# Mutating a minibinder against a perlecan Ig-like domain

The target is an Ig-like C2-type domain of mouse basement membrane-specific heparan sulfate proteoglycan core protein (perlecan).

Target sequence: PTVQVTPQLETRNIGASVEFHCAVPNERGTHLRWLKEGGQLPPGHSVQDGVLRIQNLDQNCQGTYVCQAHGPWGQAQATAQLIVQALPS

Starting binder: SAIERLDRAYRRLMRAKRRAIRRILRSMRRQGKSRREARRFVARAMAQMREARREYRRARRRILRRAS

Predicted complex (target, then binder):
């Protein structure tokens, strides 16, 4: 089975919000977990039904987010990349 | 200067985007994703980079107009 993460790459301004969706299609009994590479998930994040939500982004939120899936078939993972920018609008 | 700050921020953003794209492509290969899936991702990513360049050029023009 393949872990699917959408979007795989996202760019957001400081102060904005982002969602990353994780799923393993057609696999029951799958447990999903979100991790941030090199640290902890940002304060105030939420995870429900495979969806990671992060609000009030700052530059420390930038980086690689990993969805790990574990089930009777074994384990797999996929990544998403978040870029946080402070460019004037 | 405002131009120098904008130019540095833009270069940093584009480096970050290129690094992120490479990481995602490596991850897709490890997962056995199809070549078609990878090409679609690259097309979307390149479109985003073109849009970022356009936004940067517009911002740069605005700063130059204020300085004149």
């Amino acid at each position: 089975p393949t872990v699917q993460v959408t979007p795989q790459l996202e760019t957001r301004n400081i102060g904005a919000s982002v969602e990353f969706h994780c799923a393993v299609p057609n696999e029951r009994g799958t447990h999903l977990r979100w991790l941030k590479e090199g640290g902890q998930l940002p304060p105030g994040h939420s995870v429900q039904d495979g969806v990671l939500r992060i609000q009030n982004l700052d530059q420390n939120c930038q980086g690689t987010y990993v969805c790990q899936a574990h089930g009777p078939w074994g384990q797999a993972q996929a990544t998403a990349q978040l870029i946080v920018q402070a460019l004037p609008s | 200067s405002a131009i120098e700050r904008l130019d540095r921020a833009y270069r940093r953003l584009m480096r970050a985007k290129r690094r992120a794209i490479r990481r995602i492509l490596r991850s897709m290969r490890r997962q056995g994703k199809s070549r078609r899936e990878a090409r679609r991702f690259v097309a979307r990513a390149m479109a985003q980079m073109r849009e970022a360049r356009r936004e940067y050029r517009r911002a740069r023009r605005r700063i130059l107009r204020r300085a004149s």

All structures and binding effects described here are computed, not measured.

## 1. L13T/S27Q

In the binder's first helix, L13 rests against target Q85, while S27 only grazes target T79. The mutant is predicted to diminish binding and is set aside.

T13 still meets target Q85, and Q27 hydrogen-bonds to target T79. However, binder Q31 and K33 lose their contacts and binder K17 loses a hydrogen bond, which may outweigh the gain.

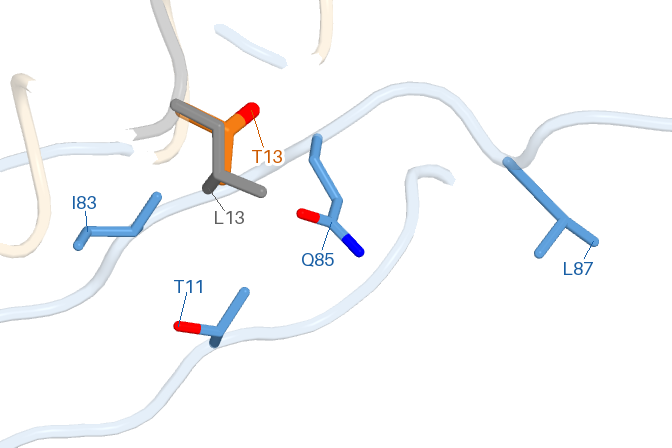
L13T near target Q85 and L87, with the old side chain in gray, the new one in orange and target residues in blue. Each close-up shows one of several predicted models, with close polar atoms joined by dashes; some don't hold up in repeat predictions, and the text doesn't count them.

## 2. A9E/L13N

A9 and L13, a turn apart in helix 1, touch target L87 and Q85 respectively. Replacing them is expected to hurt, so the starting sequence remains the working design.

E9 hydrogen-bonds to target Q59 and the backbone of target A86, and N13 stays against target Q85. The new bonds may not repay the loss of nonpolar contact with target L87.

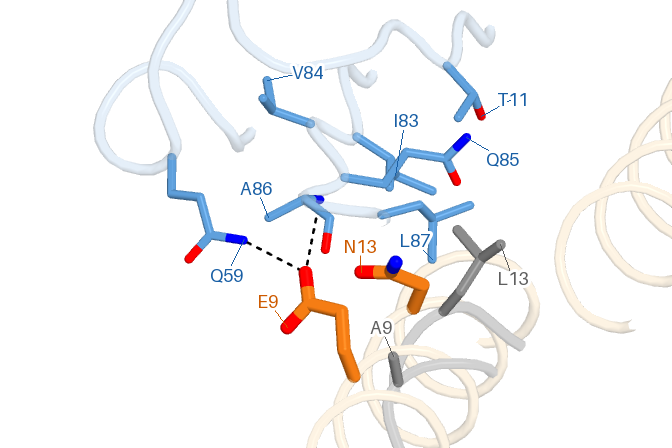
A9E/L13N beside target Q59, Q85, A86 and L87.

## 3. A16W/Q31Y

Aromatic rings replace two helix 1 residues: A16, which lies against target I83, and Q31, which touches target A78. Predicted binding diminishes sharply, and the mutant is dropped.

No reliable bound arrangement emerges. Tryptophan may be too bulky for the space beside target I83, but its effect cannot be separated from the tyrosine's.

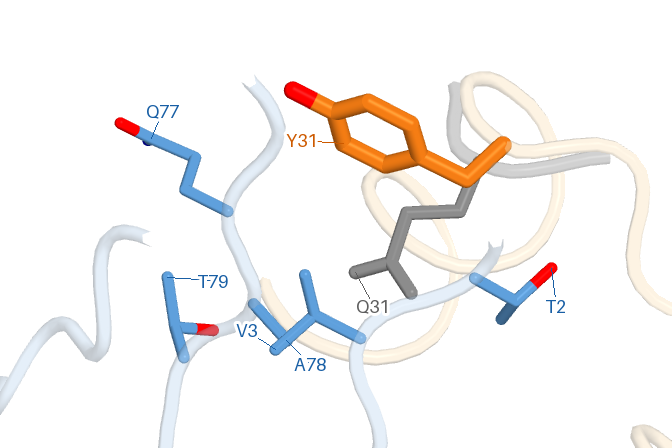
Q31Y with target T2, Q77, A78 and T79.

## 4. I24T/Q48I

I24 in helix 1 sits among target Q8, L9 and Q81, and Q48 in helix 2 brushes target L9. The pair is expected to hurt badly and is not kept.

The binder's placement is uncertain, so there are no new contacts to explain the result.

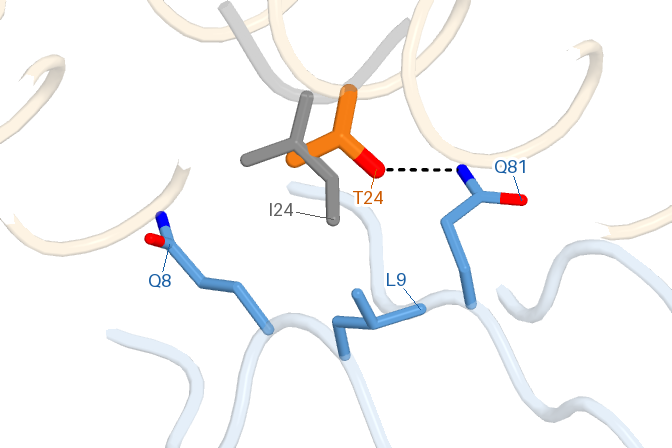
I24T with target Q8, L9 and Q81.

## 5. K17F/A52S

K17 in helix 1 hydrogen-bonds to target T11 and leans on target I83, while A52 in helix 2 has no lasting contact. This mutant is predicted to boost binding and becomes the working design.

F17 lies across target T11 and I83, and S52 hydrogen-bonds to target Q85. Binder R23 gains a salt bridge to target E37, and binder L6 and F41 reach target L87 and L9. The ring plausibly covers the strand surface without the cost of burying a charge, though either mutation could account for the gain.

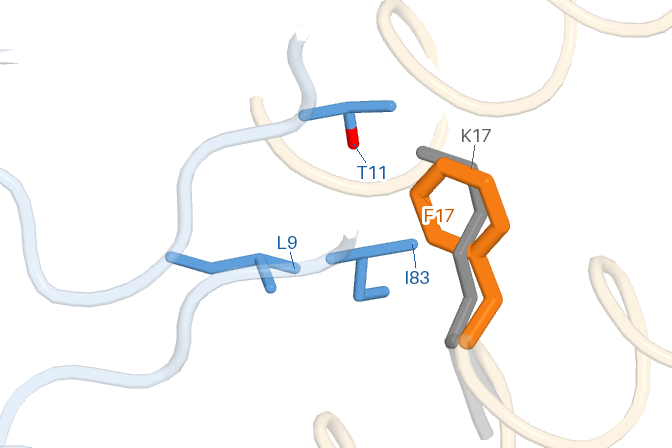
K17F beside target L9, T11 and I83.

## 6. L6Y/F17Y

Tyrosines go into helix 1 at L6, which touches target L87, and F17, which covers target T11 and I83. The change is expected to hurt, and the working design stands.

Y6 contacts target L87 and P88. Y17 touches target L9 and I83 and hydrogen-bonds to target T11, while binder Q48 loses its hydrogen bonds to target L9 and T11. The added hydroxyl may compete with that glutamine.

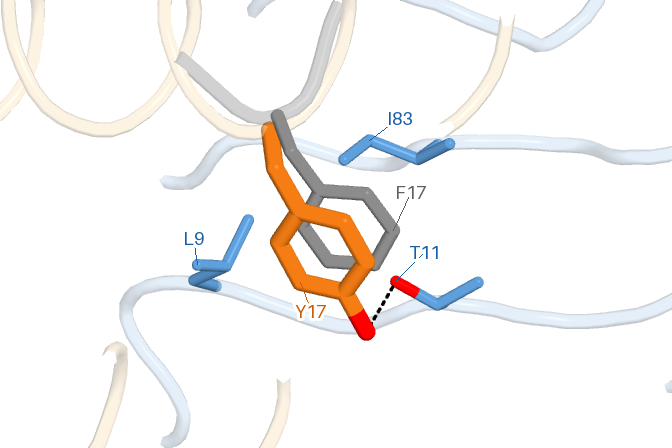
F17Y beside target L9, T11 and I83.

## 7. F41Y/A45L

Both helix 2 positions face target L9, with F41 pressed against it and A45 just within reach. The mutant is predicted to diminish binding greatly and is discarded.

L45 takes over the contact with target L9, leaving Y41 only skimming target Q8. Binder L6, F17 and Q48 also lose contacts, suggesting that the extra bulk disturbs how the helices sit.

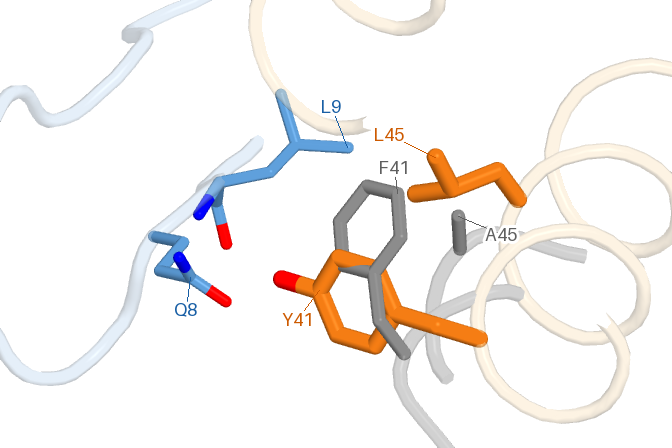
F41Y/A45L next to target Q8 and L9.

## 8. I21T/F41Y

I21 in helix 1 lightly touches target L9, against which binder F41 rests. These mutations are expected to hurt severely, and neither is retained.

T21 makes no stable contact. Y41 stays on target L9, but the binder shifts position. Both mutants containing F41Y fare very poorly, hinting that a hydroxyl is unwelcome here, although neither tests it alone.

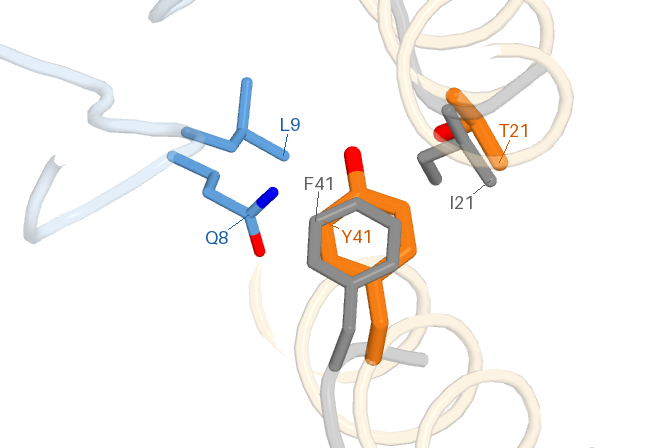
I21T/F41Y next to target Q8 and L9.

## 9. F17T/F41T

Threonine replaces a ring on each helix: F17, over target T11 and I83, and F41, on target L9. Modelled binding diminishes, so both phenylalanines stay.

T17 touches only target I83, and T41 trades target L9 for a hydrogen bond to target Q8. Binder A16 also loses target I83. The smaller side chains probably leave these hydrophobic residues poorly covered.

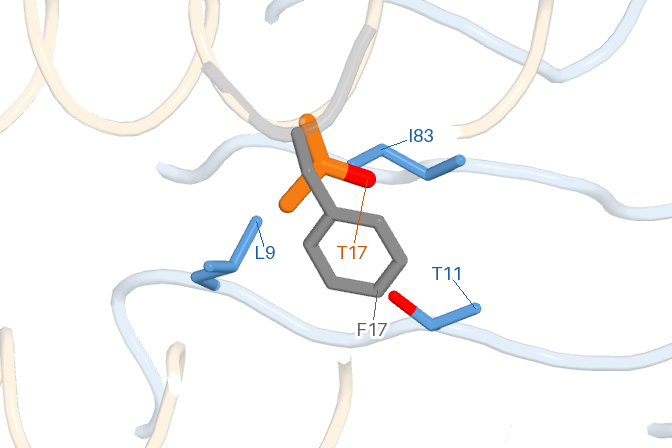
F17T with target L9, T11 and I83.

## 10. L13M/R23L

In helix 1, L13 contacts target Q85 and L87, while R23 forms a salt bridge with target E37 and a hydrogen bond with target T64. The pair is predicted to diminish binding steeply and is left out.

M13 keeps the leucine's partners, but L23 loses both polar interactions and scarcely reaches target Q81. Removing the arginine is therefore the likelier cause.

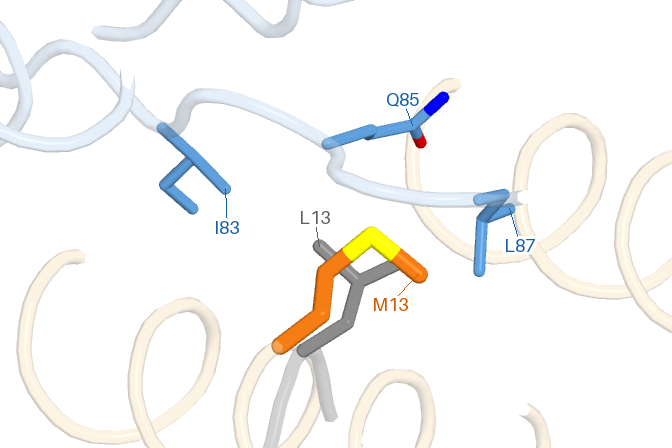
L13M near target I83, Q85 and L87.

## 11. S52A/A59E

In helix 2, S52 hydrogen-bonds to target Q85, and A59 grazes target P88. The mutant is expected to hurt and is not adopted.

A52 loses the bond, and E59 remains marginal. Binder F17 and Q48 also lose contacts with target T11. This fits a useful role for the serine, though the added charge may share the blame.

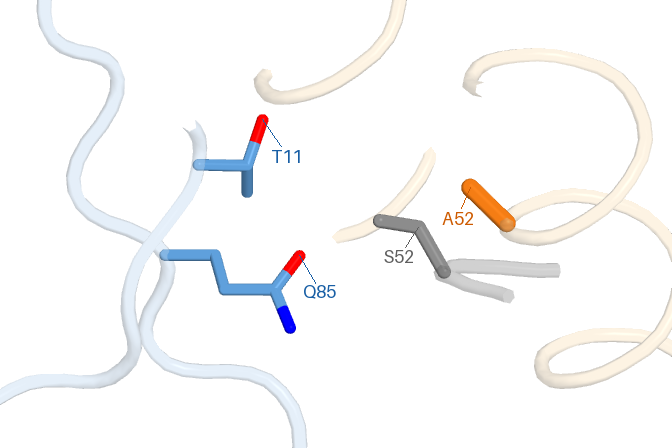
S52A with target T11 and Q85.

## 12. E55P/A59T

Further along helix 2, E55 also hydrogen-bonds to target Q85, while A59 sits at the edge of target P88. Computed binding diminishes, leaving the working design unchanged.

T59 settles against target P88, but P55 cannot make the glutamate's bond, and binder S52 lets go of target Q85 too. Proline lacks a backbone NH and may distort the helix.

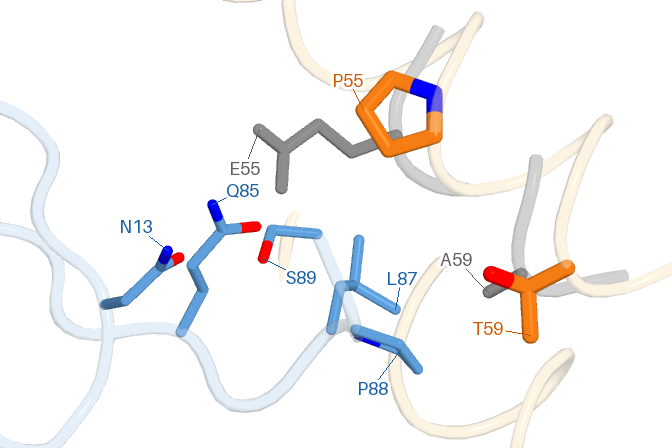
E55P/A59T near target Q85, P88 and S89.

## 13. L13T/I24Q

Two helix 1 residues turn polar: L13, against target Q85 and L87, and I24, among target Q8, L9 and Q81. The mutant is expected to help and becomes the working design, retaining K17F/A52S.

Q24 hydrogen-bonds to target Q81 and to both the backbone and side chain of target T79. Binder S27 also bonds to target T79, while T13 keeps only target Q85. Glutamine seems well matched to this polar stretch of strand. Since L13T also appeared in the unfavorable mutant 1, I24Q is the likelier contributor, but it is not tested alone.

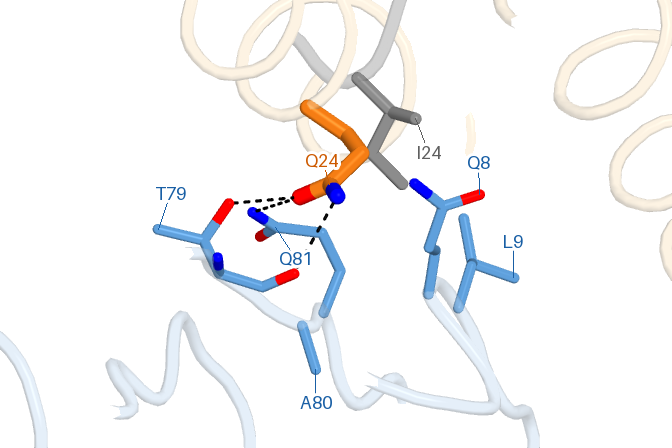
I24Q among target Q8, L9, T79 and Q81.

## 14. F17Y/A59M

F17 in helix 1 now spans target L9, T11 and I83, and A59 in helix 2 hardly reaches target P88. Predicted binding is essentially unchanged, so the working design is kept.

Y17 again hydrogen-bonds to target T11 as binder Q48 loses its bonds there, and binder S52 loses target Q85. New contacts, including M59 against target L87, may offset these losses.

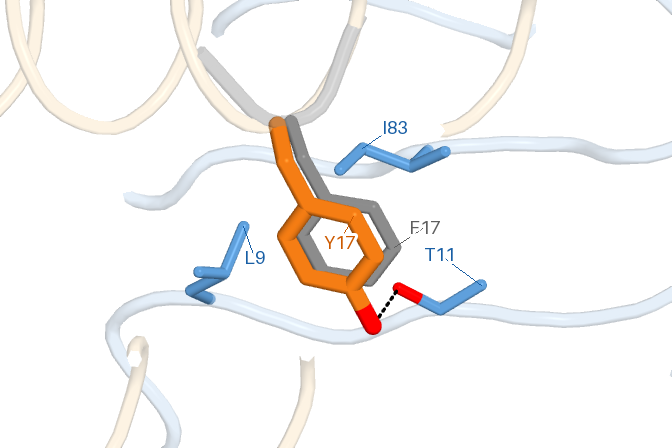
F17Y with target L9, T11 and I83.

## 15. F17I/Q24P

Within helix 1, F17 covers target L9, T11 and I83, and Q24 hydrogen-bonds to target T79 and Q81. These replacements are expected to hurt a great deal and are rejected.

I17 touches only target I83 and P24 only target Q81, while binder S27 and M28 lose their contacts. Reduced coverage, missing hydrogen bonds and a proline inside the helix could all contribute.

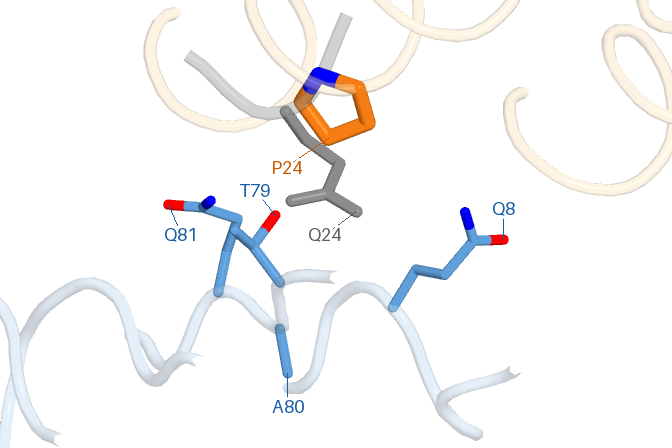
Q24P beside target Q8, T79 and Q81.

## 16. Q24R/S52R

Arginines replace Q24 in helix 1, bonded to target T79 and Q81, and S52 in helix 2, bonded to target Q85. The mutant is predicted to diminish binding and is not carried forward.

R24 keeps the glutamine's hydrogen-bond partners, and R52 bonds to the backbone of target T11 instead of target Q85. Binder F17, A20 and S27 each lose an interaction, so the long side chains may fit at their neighbors' expense.

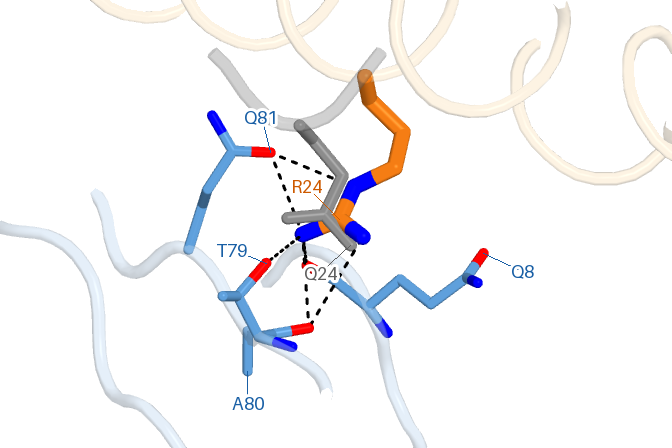
Q24R beside target Q8, T79 and Q81.

## The final design

The best design is mutant 13, which carries L13T/K17F/I24Q/A52S. Together these mutations are predicted to boost binding greatly over the start, and the interface is modelled with confidence.

Final sequence: SAIERLDRAYRRTMRAFRRAIRRQLRSMRRQGKSRREARRFVARAMAQMRESRREYRRARRRILRRAS

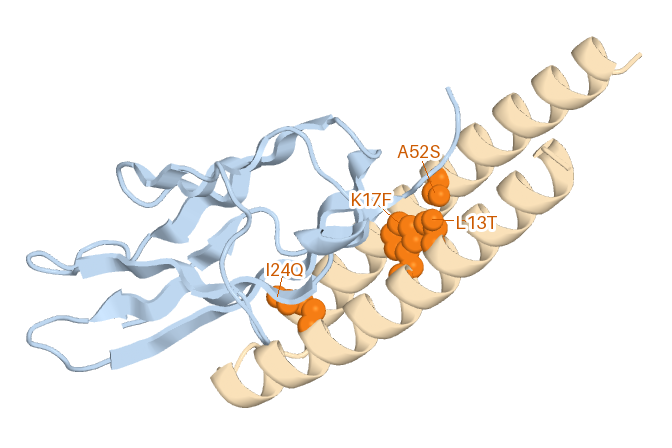
The final complex, with the target in pale blue, the binder in pale orange and side chains that differ from the start as orange spheres.

## What this target wants from a binder

The predictions favor nonpolar cover for target L9 and I83: phenylalanine at binder positions 17 and 41, with a small residue at 16.

Around that patch, they favor well-placed polar side chains. Binder Q24 and S27 pair with target T79, and Q24 also with target Q81. Binder R23 meets target E37 and T64, binder Q48 bonds to target L9 and T11, and binder S52 and E55 share target Q85.

They disfavor proline within the helices, added bulk at binder positions 16 and 45, tyrosine at 41, smaller side chains at 17, loss of R23, and arginines at 24 and 52. Because the mutations come in pairs, these single-position preferences are inferences. Across the series, a new hydrogen bond often brings no predicted benefit when existing contacts are lost along with it.